A proline, the first of an adjacent pair, sits at the heart of this site on a dinitrogenase iron-molybdenum cofactor biosynthesis protein. The binder was a 123-residue nanobody, and both chains are numbered sequentially here, without an antibody scheme. All structures and binding effects came from computation, not experiment.

Target sequence: MRVCVATSGSGGMKDYVSPVFGRCPTFTVIDLEGSRIKNVTVMQNFASMLGGAGIQATQMIANSGCNVVIAGSFGPNSSQILSMTRMDVRLYPPMPVENAIDLFNRGMLQPIFAMPISPYYVR

Starting nanobody: QVQLQESGGGLVQAGGSLRLTCALSERTSGAYFVGWFRQPPGKEREFVASLGWSDGITHYTDSVKGRFTISRDNAENTLYLQMNSLKTEDTAVYYCAAFELDASNPFGLIEYWGQGTQVTVSS

Predicted starting complex, target first:
């Protein structure tokens, strides 16, 4: 399983979950085997400099083979595309990536598309 | 609308204890996460501890594990941070924060922040 976390700084397990998805400076990509961290990589978000940053970042994440994406917020275009791919999308506060992964591995919070549904994000 | 007011800060000698209190102006029955952050002198605000509202799961930054405890009292609408074995490195302005799911934007969190309380640990 590959988890992508929008990060506010230079990335890594000690960096913070970004409050925004499309214009975050980096993505921290974690490969999980069960609950075990197998690999951690950082991707620069070159889409942050472009028009349509949410769309571009979403395509970058999809092309990276991510199954899960974590940020504090997603724009309407990003949300629409993510819902079409049925990506597991999690809204987390600005906590360290390592804490976000522990929270995800505990399975206590549902993906936003499995929560009580607003019609605004259902396809 | 949630308003947050911190109290319990002050000057304390290293090795001492303080309990920070965060009073919420109205019940945050819709809160998703609550937590404590701190801003050391000349540094950016950093994560200290969080508490998941529905699951009760706590997380701590490494430097405070075993020394700090986050808790809440639903009857008093209050969040606590018990700080034991204080070190000079714990000197900071401490903020409580609440994060709610945004009913008008289902892909984003609403952030509420207190004004902060100063904690100064002398050697």
């Amino acid at each position: 399983m590959r988890v992508c976390v929008a990060t506010s700084g230079s990335g890594g397990m000690k960096d913070y979950v970004s409050p925004v998805f499309g214009r975050c400076p980096t993505f921290t990509v974690i490969d999980l085997e069960g609950s075990r961290i197998k690999n951690v990589t950082v991707m620069q978000n070159f889409a942050s400099m472009l028009g349509g940053a949410g769309i571009q970042a979403t395509q970058m994440i999809a092309n990276s083979g991510c199954n899960v994406v974590i940020a504090g917020s997603f724009g309407p275009n990003s949300s629409q595309i993510l819902s079409m791919t049925r990506m597991d999308v999690r809204l987390y506060p600005p906590m360290p990536v390592e804490n976000a992964i522990d929270l995800f591995n505990r399975g206590m919070l549902q993906p936003i598309f499995a929560m009580p549904i607003s019609p605004y994000y259902v396809r | 609308q949630v308003q947050l007011q911190e109290s319990g800060g002050g000057l304390v000698q290293a090795g001492g204890s303080l309990r920070l209190t965060c009073a919420l102006s109205e019940r945050t029955s819709g809160a998703y996460f609550v937590g404590w952050f701190r801003q050391p002198p000349g540094k950016e605000r950093e994560f200290v501890a969080s508490l998941g509202w529905s699951d009760g799961i706590t997380h701590y930054t490494d430097s405070v594990k075993g020394r700090f405890t986050i808790s809440r009292d639903n009857a008093e609408n209050t969040l606590y941070l018990q700080m034991n074995s204080l070190k000079t490195e714990d000197t900071a302005v401490y903020y409580c924060a609440a994060f709610e799911l945004d009913a008008s934007n289902p892909f984003g969190l609403i952030e509420y922040w207190g004004q902060g309380t100063q904690v100064t640990v002398s050697s």

In the starting model, the nanobody's CDR1 and CDR3 loops met at that proline, Pro93, while CDR2 lay along the target helix carrying Asp102 and Leu103. This was the first baseline, the best design so far, to which mutations were applied.

## Design 1: Three loops

Consider Phe33Leu, Ser50Thr and Leu109Glu: predicted affinity fell far below the baseline. No reliable pose emerged. Binder Phe33 had touched target Pro93, Leu103 and Leu109, and Ser50 had grazed Met95. The binder's own Leu109 had rested on target Leu91, Tyr92 and Pro93, a nonpolar patch where burying a charge was probably costly.

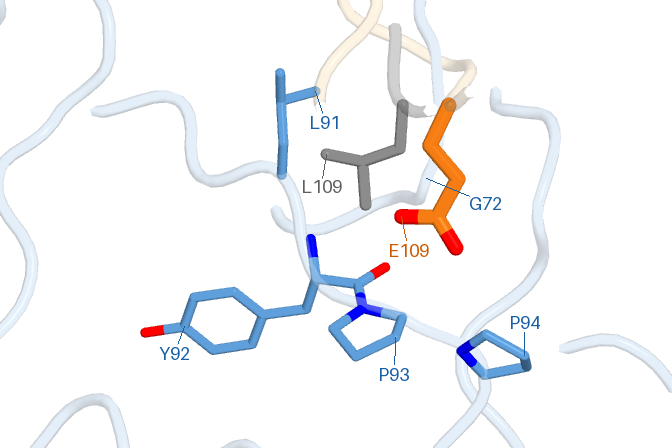
Leu109Glu laid onto the earlier pose, with the old side chain gray, the new one orange and target residues, including Leu91, Tyr92 and Pro93, blue. Throughout, dashed lines are the polar contacts of just the one model drawn; the text goes by what most predictions agree on, which may be fewer bonds.

## Design 2: Two tryptophans

According to the prediction, Gly52Val, Phe99Trp and Leu109Trp made the binder better at holding the target. In CDR2, Val52 reached target Leu103, where glycine had offered nothing steady. In CDR3, Trp99 kept target Pro93 and Pro94, while Trp109 covered Leu91 through Pro93 and traded a backbone hydrogen bond to Gly72 for packing.

The pose shifted, adding contacts from binder Phe33 and Ile57 and shedding some from the framework. Greater nonpolar coverage may explain the gain, though no mutation was isolated. All three entered the baseline.

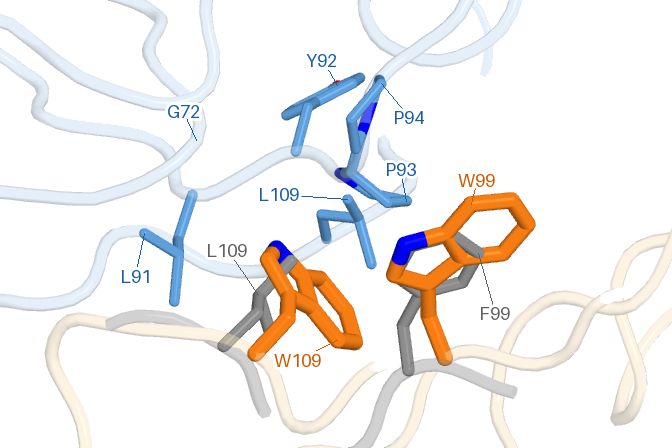
Leu109Trp and Phe99Trp beside target Gly72, Leu91 through Pro94, and Leu109.

## Design 3: Positions 55, 57 and 107

Asp55Gln, Ile57Leu and Phe107Leu left the modelled hold far looser than the baseline's. Binder Gln55 still met target Met108, but Leu57 no longer did. Leu107 kept its backbone hydrogen bond to target Phe74 while losing packing against Phe74, Ile112 and Phe113. Both CDR2 and CDR3 thinned out, so the cause stayed uncertain.

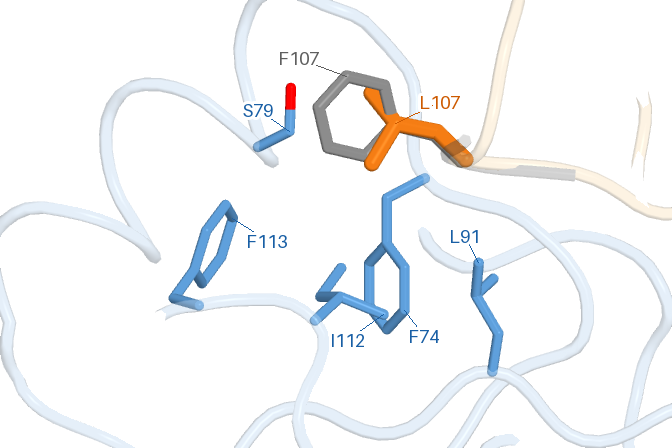
Phe107Leu with target Phe74, Ser79, Ile112 and Phe113.

## Design 4: Positions 52, 99 and 108

The Val52Thr, Trp99Phe and Gly108Ser variant, modelled with the target, seemed a much weaker binder. It could not be placed with confidence. Threonine would have brought a hydroxyl toward target Leu103, and phenylalanine a smaller ring to the proline pair, plausibly weakening both nonpolar contacts.

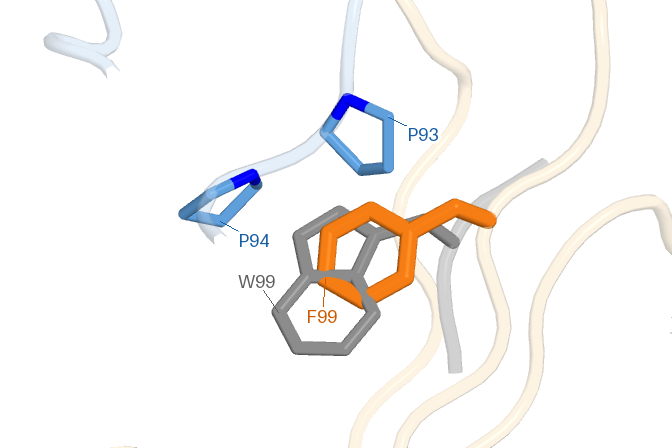
Trp99Phe with target Pro93 and Pro94.

## Design 5: Methionine at 99

Next came Asp55Phe, Trp99Met and Gly108Leu, with predicted binding weaker than the baseline's. All three positions kept their target neighbours. Elsewhere, binder Phe107 lost target Ser79, while Trp109 gained a hydrogen bond to the Leu91 backbone and Glu111 reached Pro94. These mixed changes explained little, although flexible methionine may suit prolines less than a flat ring does.

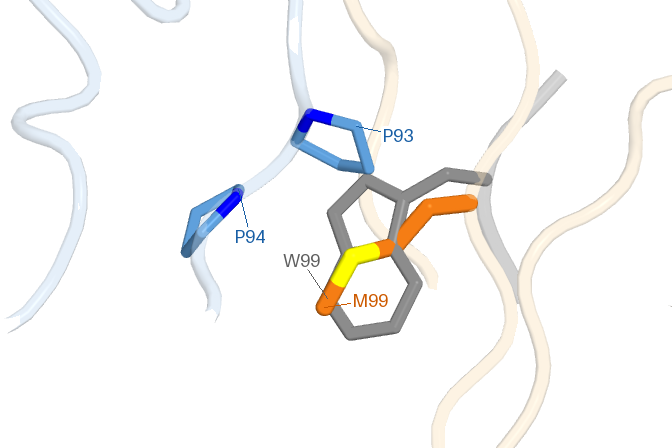
Trp99Met beside target Pro93 and Pro94.

## Design 6: Neighbours in CDR3

Consider Phe107Leu with Gly108Asp: computed affinity rose above the baseline. Binder Leu107 gave up target Ile112 and Phe113 but retained Ser79, the backbone hydrogen bond to Phe74 and, unlike in design 3, packing against Phe74. Asp108 settled against target Ser73, which glycine had only brushed, and a polar side chain may suit that serine. The pair was carried forward.

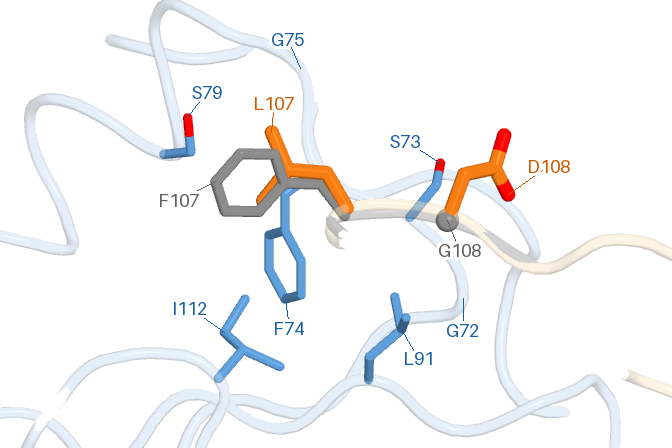
Phe107Leu and Gly108Asp with target Gly72 through Gly75, Ser79 and Ile112.

## Design 7: Positions 57, 107 and 110

Ile57Thr, Leu107Phe and Ile110Lys were predicted to make the binder far worse at holding the target. Binder Phe107 recovered target Ile112 and Phe113, but Thr57 lost Met108 and only skimmed Leu103 and Arg106. Binder Trp109 also parted from target Leu109, and position 110 had no lasting contact either way. Threonine may have been too small and polar to replace isoleucine.

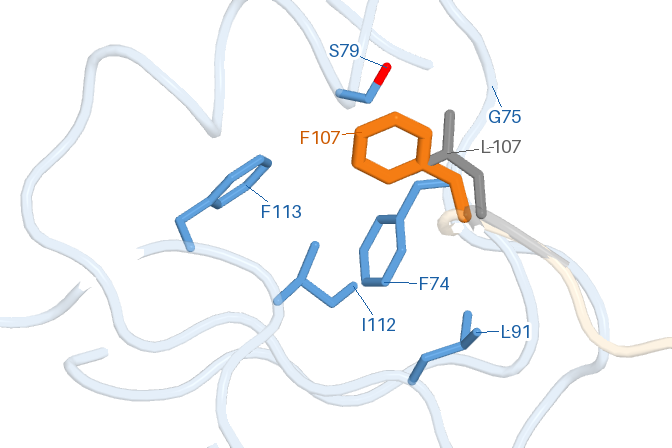
Leu107Phe among target Phe74, Ser79, Ile112 and Phe113.

## Design 8: Aspartate at 59

Phe33Val and His59Asp left the predicted grip much looser. Binder His59 had hydrogen-bonded to target Asp102. Asp59 bonded to Asn99 instead and put a negative charge near Asp102, probably causing repulsion. Val33 exchanged target Met95 for Leu109. Although binder Phe47 and Val52 gained contacts, Ile57 lost target Leu103 and Arg106, and Leu107 lost its packing against Phe74.

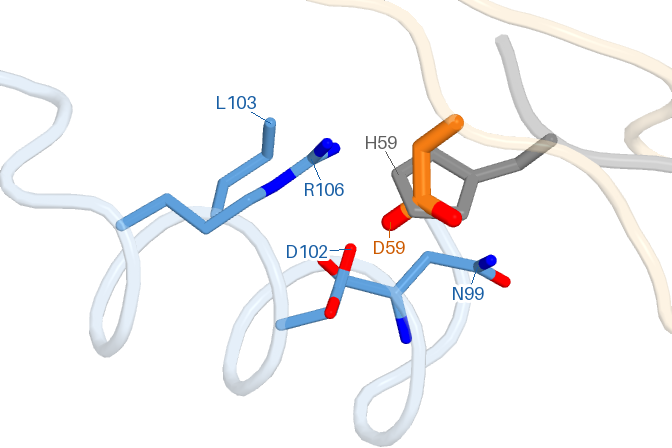
His59Asp with target Asn99, Asp102, Leu103 and Arg106.

## Design 9: Proline at 108

Modelled in complex, the Tyr32Ser, Leu107Phe and Asp108Pro variant appeared far weaker than the baseline. Its pose was unresolved. Serine was probably too short to replace binder Tyr32, which had both touched target Leu109 and hydrogen-bonded to its backbone. Proline may also have distorted CDR3 beside the backbone bond to target Phe74.

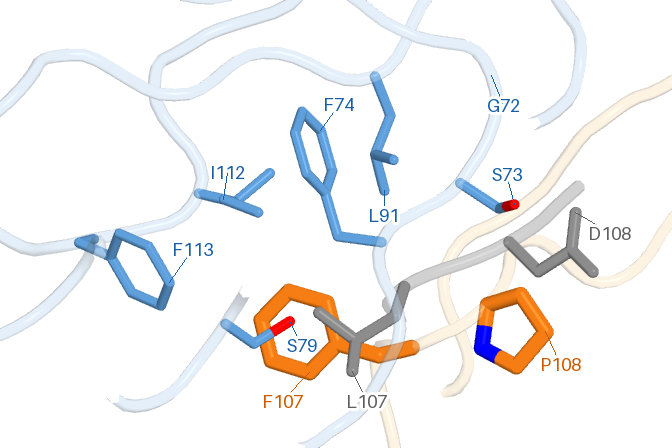
Leu107Phe and Asp108Pro with target Ser73, Phe74, Ser79 and Ile112.

## Design 10: Two positive charges

For Leu107Arg with Glu111Lys, computed binding was far weaker than the baseline's. Binder Arg107 added a hydrogen bond to the target's Phe74 backbone and reached Pro76. However, Lys111 lost a faint touch on target Pro94, and Trp109 lost target Leu109. The new bond may not have repaid the cost of stripping water from arginine.

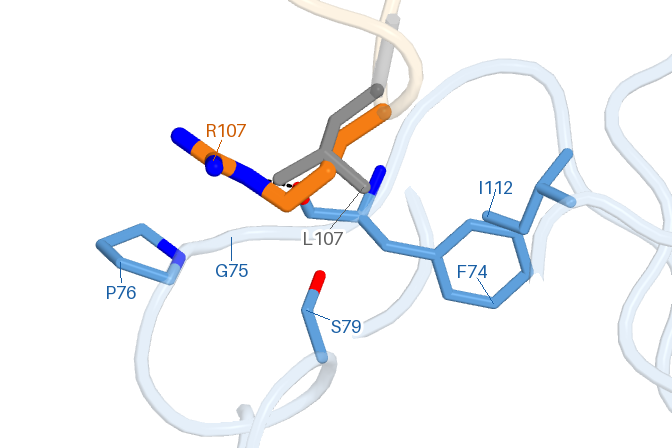
Leu107Arg beside target Phe74, Pro76 and Ser79.

## Design 11: Positions 57, 107 and 108

Take Ile57Thr, Leu107Phe and Asp108Ser: expected affinity dropped sharply. Binder Thr57 kept target Leu103 and Arg106 but lost Met108, Ser108 only grazed Ser73, and Trp109 again lost target Leu109. Phe107 regained target Ile112 and Phe113, apparently without making up the difference.

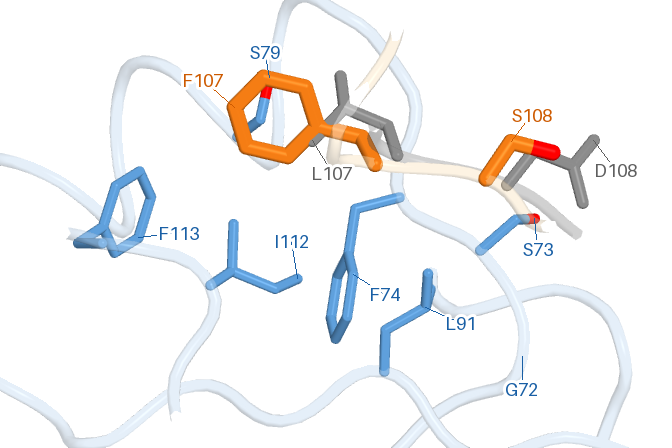
Leu107Phe and Asp108Ser with target Ser73, Phe74, Ile112 and Phe113.

## Design 12: Rings in CDR1

By the prediction, Tyr32Trp, Phe33Tyr and Pro106Leu made the binder better at holding the target. Binder Trp32 surrendered the hydrogen bond to target Leu109 but now spanned both Leu109 and Pro93. Tyr33 kept target Pro93 and Met95, Leu106 remained marginal at Leu91, and Leu107 stopped packing against Phe74. Another broad ring on Pro93 plausibly helped, but the three mutations came together and joined the baseline together.

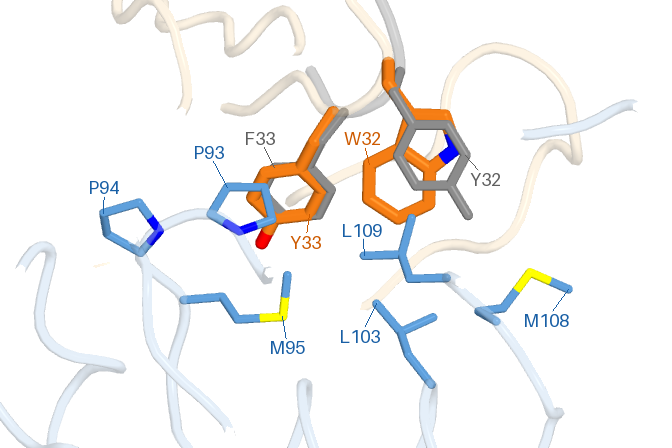
Tyr32Trp and Phe33Tyr with target Pro93, Met95 and Leu109.

## Design 13: Positions 55, 99 and 108

Asp55Leu, Trp99Phe and Asp108Phe left the computed hold looser than the new baseline's. Binder Leu55 and Phe99 kept their partners, but Phe108 scarcely met target Ser73, and Trp32 slipped off Pro93. Those losses may have outweighed new contacts from binder Leu101 and Trp109 to target Leu91.

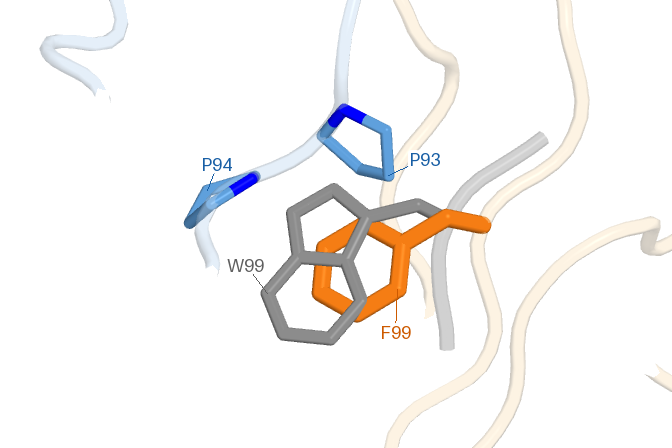
Trp99Phe next to target Pro93 and Pro94.

## Design 14: Positions 55, 59 and 107

The modelled Asp55Phe, His59Asn and Leu107Tyr variant looked like a much weaker binder. The pose moved, and binder Phe55 met target Tyr120 in place of Met108. Asn59 hydrogen-bonded to target Asn99 and Asp102, and Tyr107 reached Ile112. Yet binder positions 57 and 59 both lost target Leu103, and Trp32 lost Pro93 and Leu109, suggesting that extra hydrogen bonds could not replace nonpolar packing.

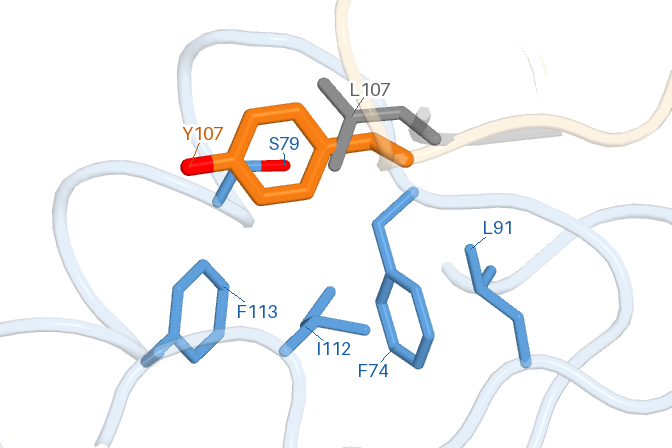
Leu107Tyr with target Phe74, Ser79 and Ile112.

## Design 15: Positions 33, 59 and 99

With Tyr33Val, His59Arg and Trp99Met, predicted binding was far weaker than the baseline's. No dependable pose was found. Two binder rings that had lain against target Pro93 were gone, a likely cost. Arginine could in principle pair with target Asp102, but its own effect could not be separated.

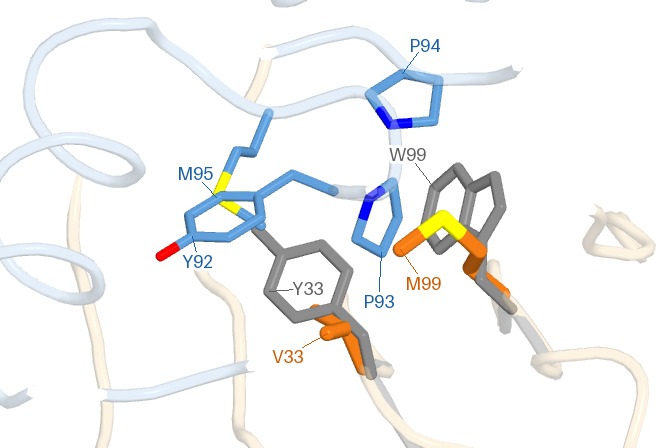
Trp99Met and Tyr33Val laid onto the earlier pose, beside target Tyr92 through Met95.

## Design 16: Two phenylalanines

Consider Tyr33Phe and Leu107Phe: predicted affinity fell below the baseline. Binder Phe33 kept target Pro93 and Met95, and Phe107 added packing against Phe74, Ile112 and Phe113. The contacts did not explain the decline.

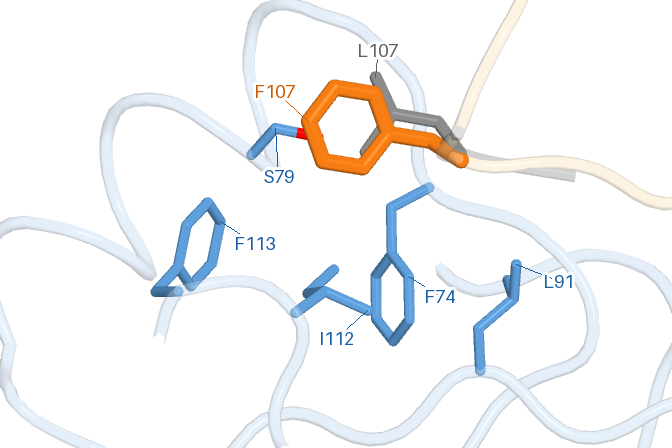
Leu107Phe beside target Phe74, Ser79, Ile112 and Phe113.

## What this target wants

Design 12 was the best overall, predicted to bind far better than the start. It carried Tyr32Trp, Phe33Tyr, Gly52Val, Phe99Trp, Pro106Leu, Phe107Leu, Gly108Asp and Leu109Trp.

Final nanobody: QVQLQESGGGLVQAGGSLRLTCALSERTSGAWYVGWFRQPPGKEREFVASLVWSDGITHYTDSVKGRFTISRDNAENTLYLQMNSLKTEDTAVYYCAAWELDASNLLDWIEYWGQGTQVTVSS

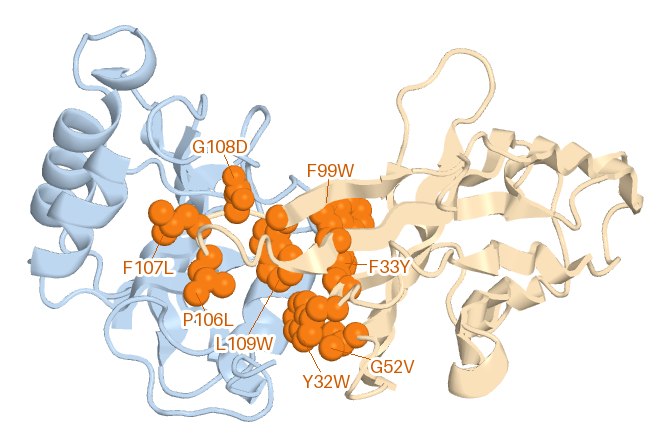
The whole final complex, with the target pale blue, the binder pale orange and side chains that differ from the start as orange spheres.

The predictions favored broad aromatic rings around target Pro93, supplied by binder Trp32, Tyr33, Trp99 and Trp109. Along the target helix, they favored nonpolar Val52 and Ile57 against Leu103, with Ile57 also reaching Met108 and His59 bonding to Asp102. In CDR3, they preferred Leu107, backbone-bonded to target Phe74, together with Asp108 against Ser73. The framework's Phe47 on target Tyr16 and its Asp62 salt bridge to Lys14 persisted but were never varied.

The predictions disfavored designs with smaller side chains on the prolines, threonine at binder position 52 or 57, an acid at 59 or 109, or added positive charge in CDR3. Every design that restored a ring at binder position 107 also fared worse, even when that ring touched more of the target. Because the mutations always came in groups, these preferences describe combinations more securely than single residues.